# A nanobody against a DUF2750 domain-containing protein

The target is a DUF2750 domain-containing protein from Saccharospirillaceae, or possibly one domain of it: MTNPMTADEQQAIVQLSAEERFEYFLEQAVATGCVWTLRGDDGGVLMSAEGKECMPVWPSEAFAATWAVDDWADCAPFMIDLDAWMQRWLPGMQTDGLSVVVFPDDAEEGLVLRPKELKKAMQETQQG

The starting binder is a 124-residue nanobody: QVQLQESGGGLVQAGGSLRLSCAASGRTYFLHLMGWFRQAPGKEREFVAAVTKSGGSTYYADSVKGRFTISRDNAKNTVFLQMNSLKPEDTAVYYCAGPDGYEDSTEEEAFFYWGKGTQVTVSS

Co-folded model of the target and the binder:
């Protein structure tokens, strides 16, 4: 029952509100056991959002891959296992003062959360 | 972009000591673990030592335990390798390395950023 998502289905998800995309991300990350970001020749991608340096994350390889264009054409989707994300990445990012921008849309808009806040939301999703 | 710059290599007699330094510059957020690898001519590159940003964990290859000490100055984004009781088999190019992320593995594949290396030669 895991059919590839059609282009129409992908576009429908991208058009959701930032809050709805956030909920979709939480469900998908927990269900698939991983999160996706971008990594290029110079390392992981960071973007500015709300005056902060943010690591972007996406719910699937396919969504992350749509961003590997233009200035990011040298980047590729990079998978982080959920246990590593929860145990090392989020705590480390918190210590380093980085934030997370979750599932940014075409306009580079998405919810920006501190790693501690995102970890809590993901833990709650794992329980529910 | 992260750049790693080694210094402190040179020629030393067996039994002597050297102190290597590795300064990190640029976007250093993801340097949770920094460490050293070495490669002698005709051999595979091998892990030497690593230390976490907090200093809470240090890792050493068996061949250097008790002789080498790794330390880190986070204010300067610099890691140090104190090498004592040097042996001719320690002769190698020493590379500073770090992951792109919050990895704690000492396997070579977990390291993304690499310095150019500094030569250490131990004469008998």
């Amino acid at each position: 029952m895991t059919n590839p998502m059609t282009a129409d289905e992908q576009q429908a998800i991208v058009q959701l509100s930032a809050e709805e995309r956030f909920e979709y991300f939480l469900e998908q990350a927990v269900a698939t056991g991983c999160v996706w970001t971008l990594r290029g020749d110079d390392g992981g991608v960071l973007m500015s959002a709300e005056g902060k340096e943010c690591m972007p994350v996406w719910p699937s390889e396919a969504f992350a891959a749509t961003w590997a264009v233009d200035d990011w054409a040298d980047c590729a989707p990079f998978m982080i296992d959920l246990d590593a994300w929860m145990q090392r990445w989020l705590p480390g990012m918190q210590t380093d003062g980085l934030s997370v921008v979750v599932f940014p849309d075409d306009a580079e808009e998405g919810l920006v959360l501190r790693p501690k806040e995102l970890k809590k939301a993901m833990q709650e999703t794992q329980q529910g | 972009q992260v750049q790693l710059q080694e210094s402190g290599g040179g020629l030393v007699q067996a039994g002597g000591s050297l102190r290597l330094s590795c300064a990190a510059s640029g976007r250093t957020y993801f340097l949770h673990l920094m460490g050293w690898f070495r490669q002698a001519p005709g051999k595979e590159r091998e892990f030497v030592a690593a230390v976490t940003k907090s200093g809470g964990s240090t890792y050493y290859a068996d061949s250097v335990k008790g002789r080498f000490t790794i330390s880190r100055d986070n204010a300067k984004n610099t890691v140090f390798l104190q090498m004592n009781s040097l042996k001719p088999e320690d002769t190698a190019v020493y590379y500073c390395a770090g992951p792109d992320g919050y990895e704690d593995s000492t396997e070579e594949e977990a390291f993304f950023y690499w310095g150019k290396g500094t030569q250490v030669t131990v004469s008998s």

The site combines a helical face (target R88, W89, G92, M93, T95 and D96), strand residues R39, E53 and M55, a loop from G40 to G44, and loop residues L46 and L98. Numbering runs sequentially along each chain, without an antibody scheme. All structures and binding effects here are computed, and only experiments could confirm them.

Every mutation is in the binder. Each mutant is made from, and compared with, the working design, meaning the best one so far.

## The binder's loops across the site

What follows from R to H at position 27 and G to V at position 101? R27, in CDR1, packs against target L46, while G101, in CDR3, grazes target W89.

The pair is predicted to weaken binding, so the starting design stays. H27 only brushes target D42. V101 packs against target W89, and binder F30 and Y102 gain contacts, but binder D100 loses hydrogen bonds to target R39 and G44 and packing against G43. Those losses may outweigh the gains.

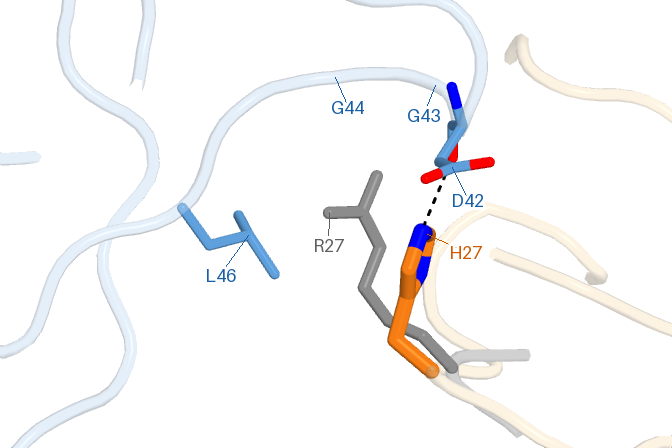
R to H at position 27 near target D42, G44 and L46, with the old side chain gray, the new one orange and target residues blue. These views use one predicted model apiece and draw its polar contacts as dashes; a bond that most other predictions lack is treated as absent in the text.

How does a mutant fare with Y to I at position 29, T to E at position 52 and E to T at position 103? Y29 touches target L46 and L98 and hydrogen-bonds to target E53. T52, in CDR2, has no steady partner, and E103 forms a salt bridge with target R88.

Binding is predicted to strengthen, and all three mutations enter the working design. I29 packs against target D96 and L98, while E52 and T103 only skim target R88. Compact isoleucine may fit better, but the contacts do not readily explain the gain, and no mutation can be credited alone.

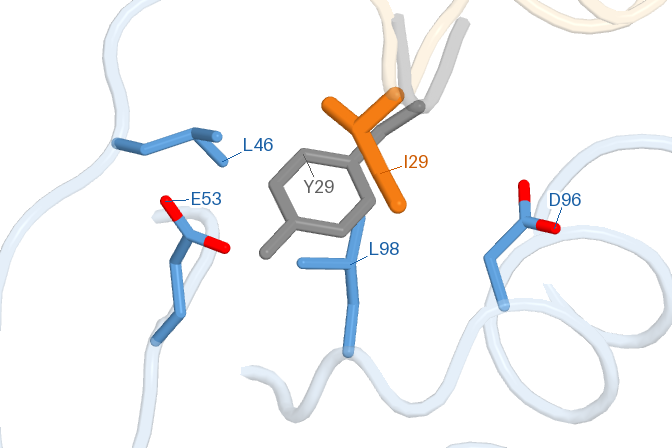
Y to I at position 29, with target L46, E53, D96 and L98.

What about S to A at position 54, D to T at position 104 and Y to I at position 113? S54 grazes target T95, D104 rests against target R88, and Y113 hydrogen-bonds to the backbone of target D42.

A large weakening is predicted, and the mutant is dropped. It has no reliable modelled placement from which to read contacts. Removing the Y113 hydroxyl or a negative charge beside arginine could each contribute.

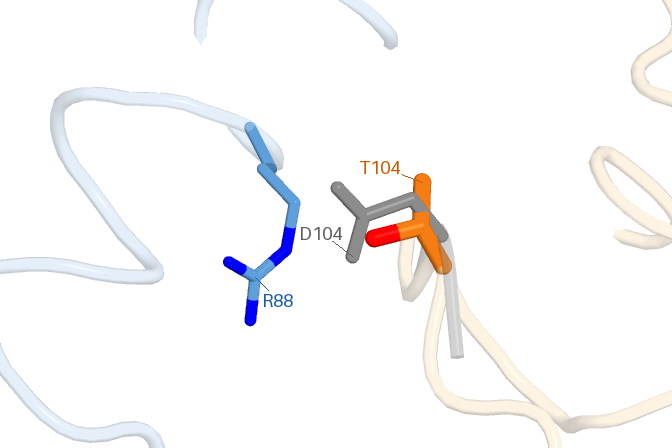
D to T at position 104, beside target R88.

Suppose the mutations are I to K at position 29, F to Q at position 30 and D to F at position 100: what happens? I29 touches target D96 and L98, and F30 touches target L46 and L98. D100 forms a salt bridge with target R39 and hydrogen-bonds to the backbone of target G44.

The working design stays, as these are predicted to weaken binding greatly. The complex is too uncertain to interpret, but polar groups now replace hydrophobic ones, and phenylalanine cannot form a salt bridge.

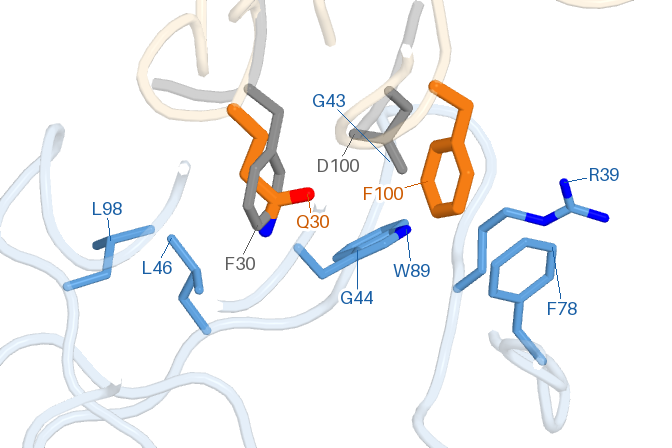
D to F at position 100 and F to Q at position 30, with target R39, G44, L46 and L98.

What is the effect of F to W at position 30 with D to L at position 104? The old residues lie against target L46 and L98, and target R88, respectively.

Predicted binding weakens, and neither is kept. W30 contacts target G44, L46 and W89, and L104 still touches target R88, but binder D100 loses its backbone hydrogen bond to target R39. The larger ring may nudge CDR3, or the lost charge may matter.

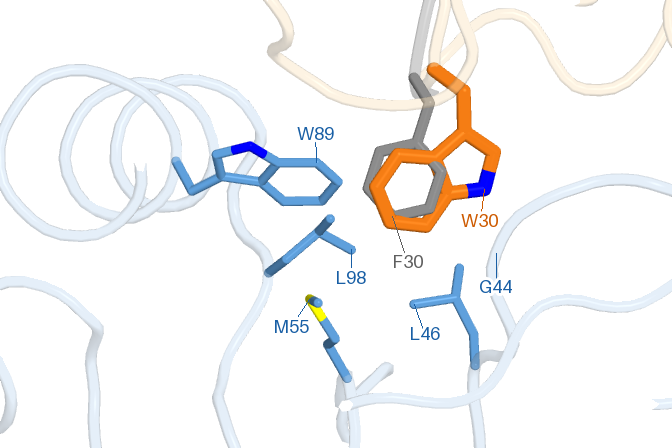
F to W at position 30, among target G44, L46, W89 and L98.

Where do I to Y at position 29, E to Q at position 52 and G to F at position 101 lead? I29 packs against target D96 and L98, while E52 and G101 lightly touch target R88 and W89, respectively.

They are predicted to weaken binding sharply and are discarded. No dependable binding geometry emerges. Tyrosine was accommodated at position 29 in the starting design, so suspicion falls more on crowding at 101 or the lost charge at 52.

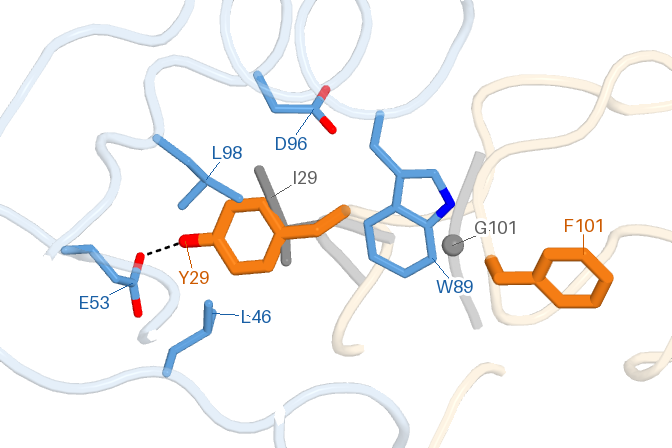
I to Y at position 29 and G to F at position 101, with target L46, W89, D96 and L98.

## CDR3, the helical face and their neighbors

What comes of I to V at position 29, Y to S at position 102 and D to N at position 104? I29 meets target D96 and L98, and D104 meets target R88. Y102 lies across target R88, W89, G92 and M93 and hydrogen-bonds to target D96.

Much weaker binding is predicted, leaving the working design unchanged. The mutant's position is unresolved. Serine is probably too short to cover the helix, though the other mutations may share responsibility.

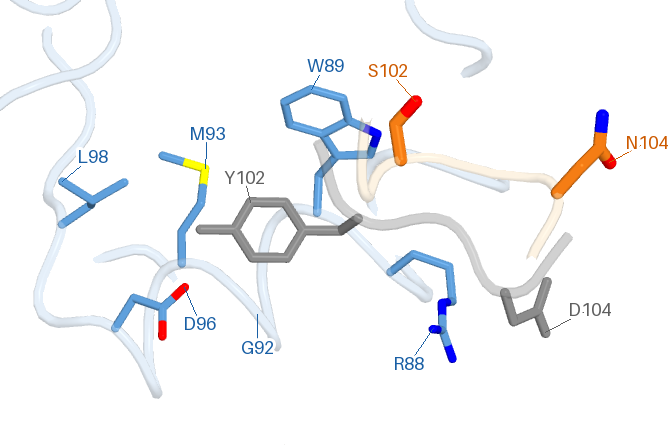
Y to S at position 102 and D to N at position 104, overlaid on the working design near target R88, W89 and D96.

What does Y to F at position 102 do alone? It removes just the hydroxyl from the ring that covers the helix and hydrogen-bonds to target D96.

This is predicted to weaken binding severely, so tyrosine stays. No trustworthy complex is obtained. Because the mutation stands alone, it suggests that the hydroxyl's bond to target D96 is central and that a ring is not enough.

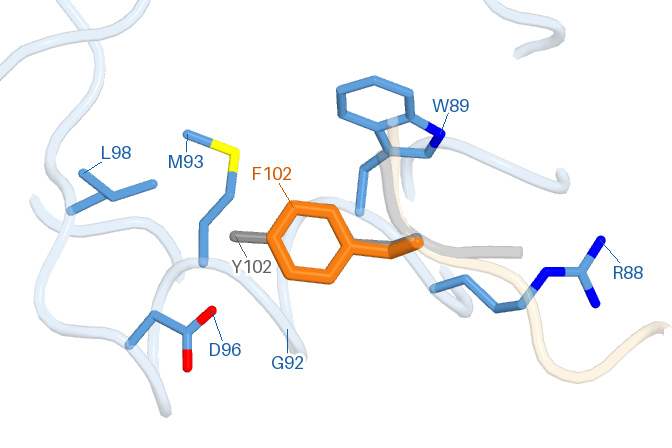
Y to F at position 102, with target W89, G92, M93 and D96.

How do R to D at position 27, I to L at position 29 and G to V at position 101 combine? R27 now hydrogen-bonds to the backbone of target D42 and G44 and touches target L46. I29 contacts target D96 and L98, and G101 grazes target W89.

The prediction is far weaker binding, and none is retained. The binder cannot be placed with confidence. Aspartate cannot donate arginine's hydrogen bonds and may be repelled by the acidic loop, while valine may strain CDR3.

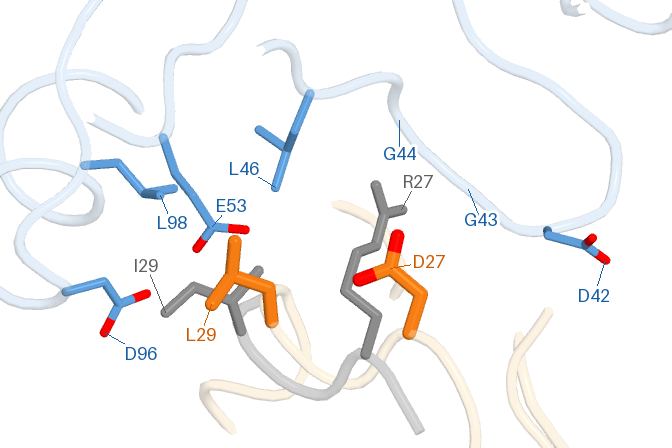
I to L at position 29 and R to D at position 27, with target D42, G44, D96 and L98.

What results from D to E at position 100, Y to M at position 102 and D to E at position 104? D100 pairs with target R39, Y102 spans the helix to target D96, and D104 touches target R88.

Although the charges are preserved, predicted binding weakens drastically, and the mutant is set aside. Its contacts cannot be assigned. Losing the tyrosine hydroxyl could suffice, so this says little about the longer acids.

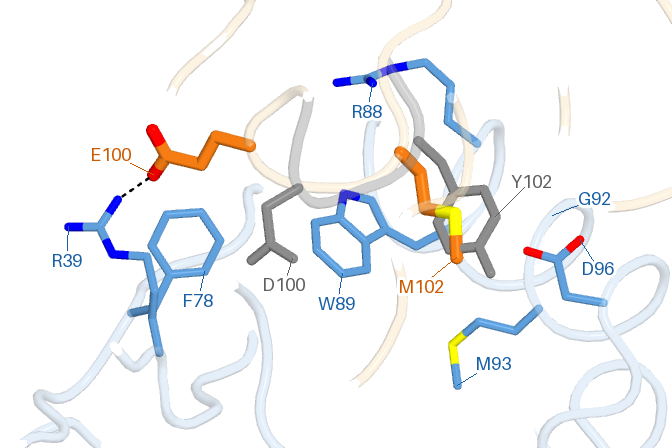
Y to M at position 102 and D to E at position 100, with target R39, R88, W89 and D96.

And D to Y at position 104 by itself? The aspartate packs against target R88.

Tyrosine is predicted to weaken binding, so D104 remains. Y104 still packs against target R88, which suggests that this arginine favors a nearby negative charge over contact alone.

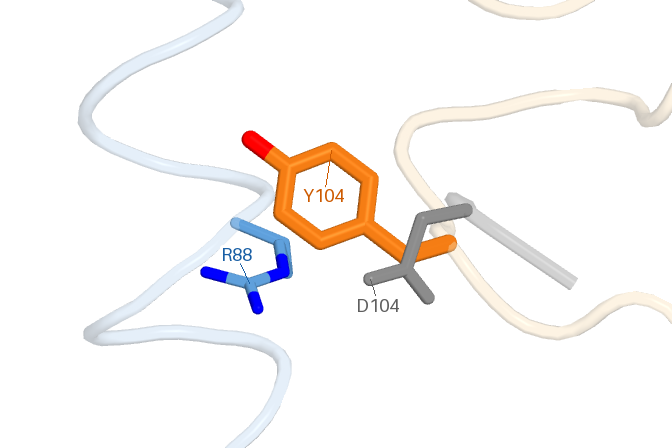
D to Y at position 104, next to target R88.

## The hydrophobic patch and CDR2

What happens with R to Y at position 27, F to Y at position 30 and K to R at position 53? R27 bonds to the backbone of target D42 and G44, F30 packs against target L46 and L98, and binder K53 forms a salt bridge with target D96.

Together they are predicted to weaken binding greatly and are not adopted. No credible arrangement is found. Lost backbone bonds, a hydroxyl among leucines or a bulkier cation could each be responsible.

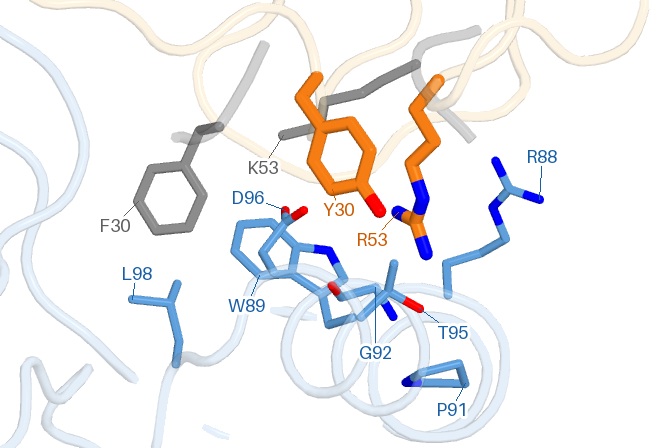
F to Y at position 30 and K to R at position 53, overlaid on the working design near target W89, D96 and L98.

How does F to A at position 30 play out? It removes the ring lying against target L46 and L98.

Weaker binding is predicted, and the working design keeps F30. A30 makes no lasting contact, and binder I29 loses its packing against target D96. A methyl group is probably too small to fill the patch.

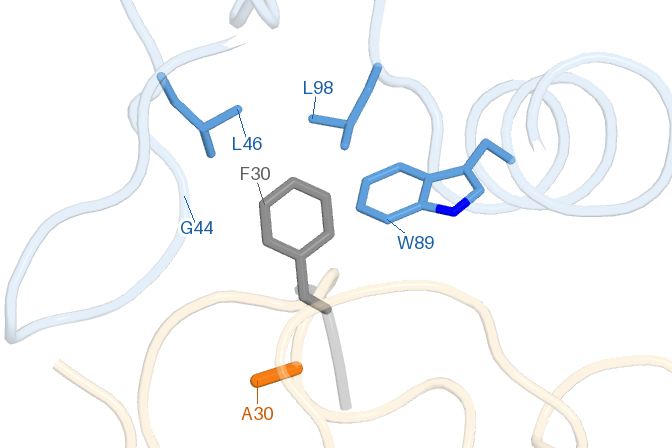
F to A at position 30, with target G44, L46, W89 and L98.

What do H to N at position 32 and S to I at position 54 bring? H32, in CDR1, hydrogen-bonds to target R88, and S54 just reaches target T95.

This pair is predicted to strengthen binding and joins the working design. N32 only brushes target R88, while I54 packs against target G92 and T95. Glycine leaves the helix surface open for a hydrophobic side chain to cover, a plausible benefit, though neither mutation is tested separately.

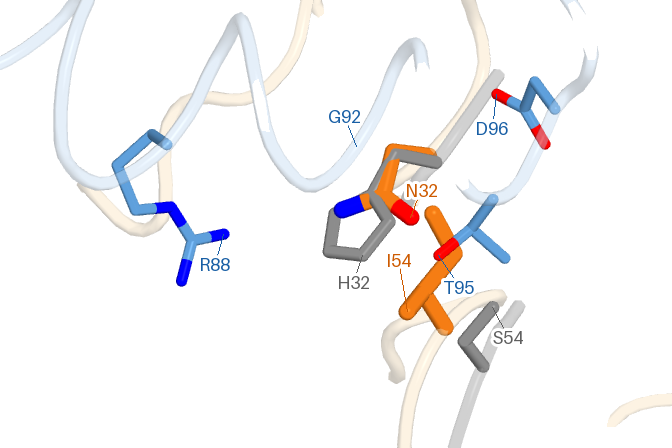
S to I at position 54 and H to N at position 32, with target R88, G92 and T95.

What is the result of F to M at position 30 with G to V at position 101? F30 now contacts target G44, L46, W89 and L98, and G101 skims target W89.

Binding is predicted to weaken steeply, so both are left out. The modelled complex is unreliable. Every mutant replacing G101 has fared worse, hinting that CDR3 needs glycine's small size or flexibility, but that mutation never occurs alone.

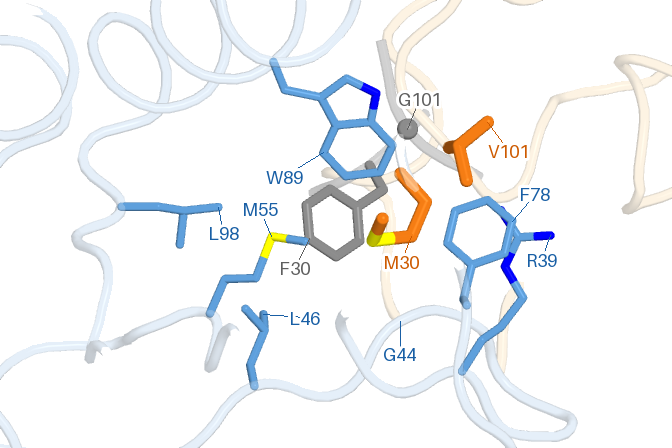
F to M at position 30 and G to V at position 101, overlaid on the working design near target R39, L46 and W89.

What about F to L at position 30? The ring again starts out against target G44, L46, W89 and L98.

Leucine is predicted to strengthen binding and is carried forward. L30 keeps target G44 and L46, gives up W89 and L98, and reaches M55. Its branched shape apparently suits this patch better than a flat ring, while supplying bulk that alanine lacks.

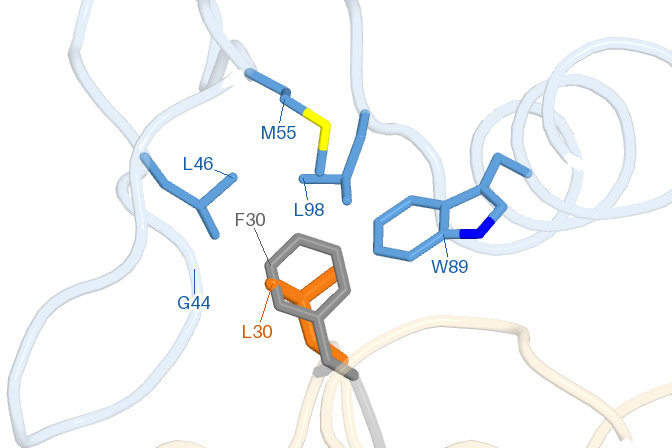
F to L at position 30, with target G44, L46, M55, W89 and L98.

## The whole interface

The best design carries I29, L30, N32, E52, I54 and T103, and is predicted to bind far more strongly than the start: QVQLQESGGGLVQAGGSLRLSCAASGRTILLNLMGWFRQAPGKEREFVAAVEKIGGSTYYADSVKGRFTISRDNAKNTVFLQMNSLKPEDTAVYYCAGPDGYTDSTEEEAFFYWGKGTQVTVSS

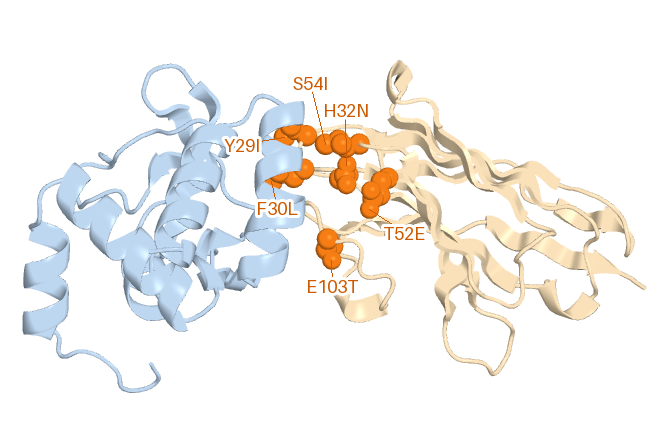
The final complex, with the target pale blue, the binder pale orange and side chains that differ from the start as orange spheres.

The predictions favor a CDR3 with tyrosine at position 102, covering the helix and bonding to target D96, and aspartate at 100, pairing with target R39. Binder E52 and D104 form salt bridges with target R88 in the final model, and binder K53 forms one with target D96. Binder R27 and Y113 hydrogen-bond to the backbone of the target's acidic loop, where binder Q1 and F112 also pack.

Branched hydrophobic side chains complete the favored interface: leucine at 30 against target L46 and M55 and, on less direct evidence, isoleucine at 29 and 54. The predictions argue against removing the Y102 hydroxyl, shrinking position 30 to alanine, or trading D104 for tyrosine. More tentatively, they discourage larger rings at 30 and replacing R27, D100 or G101.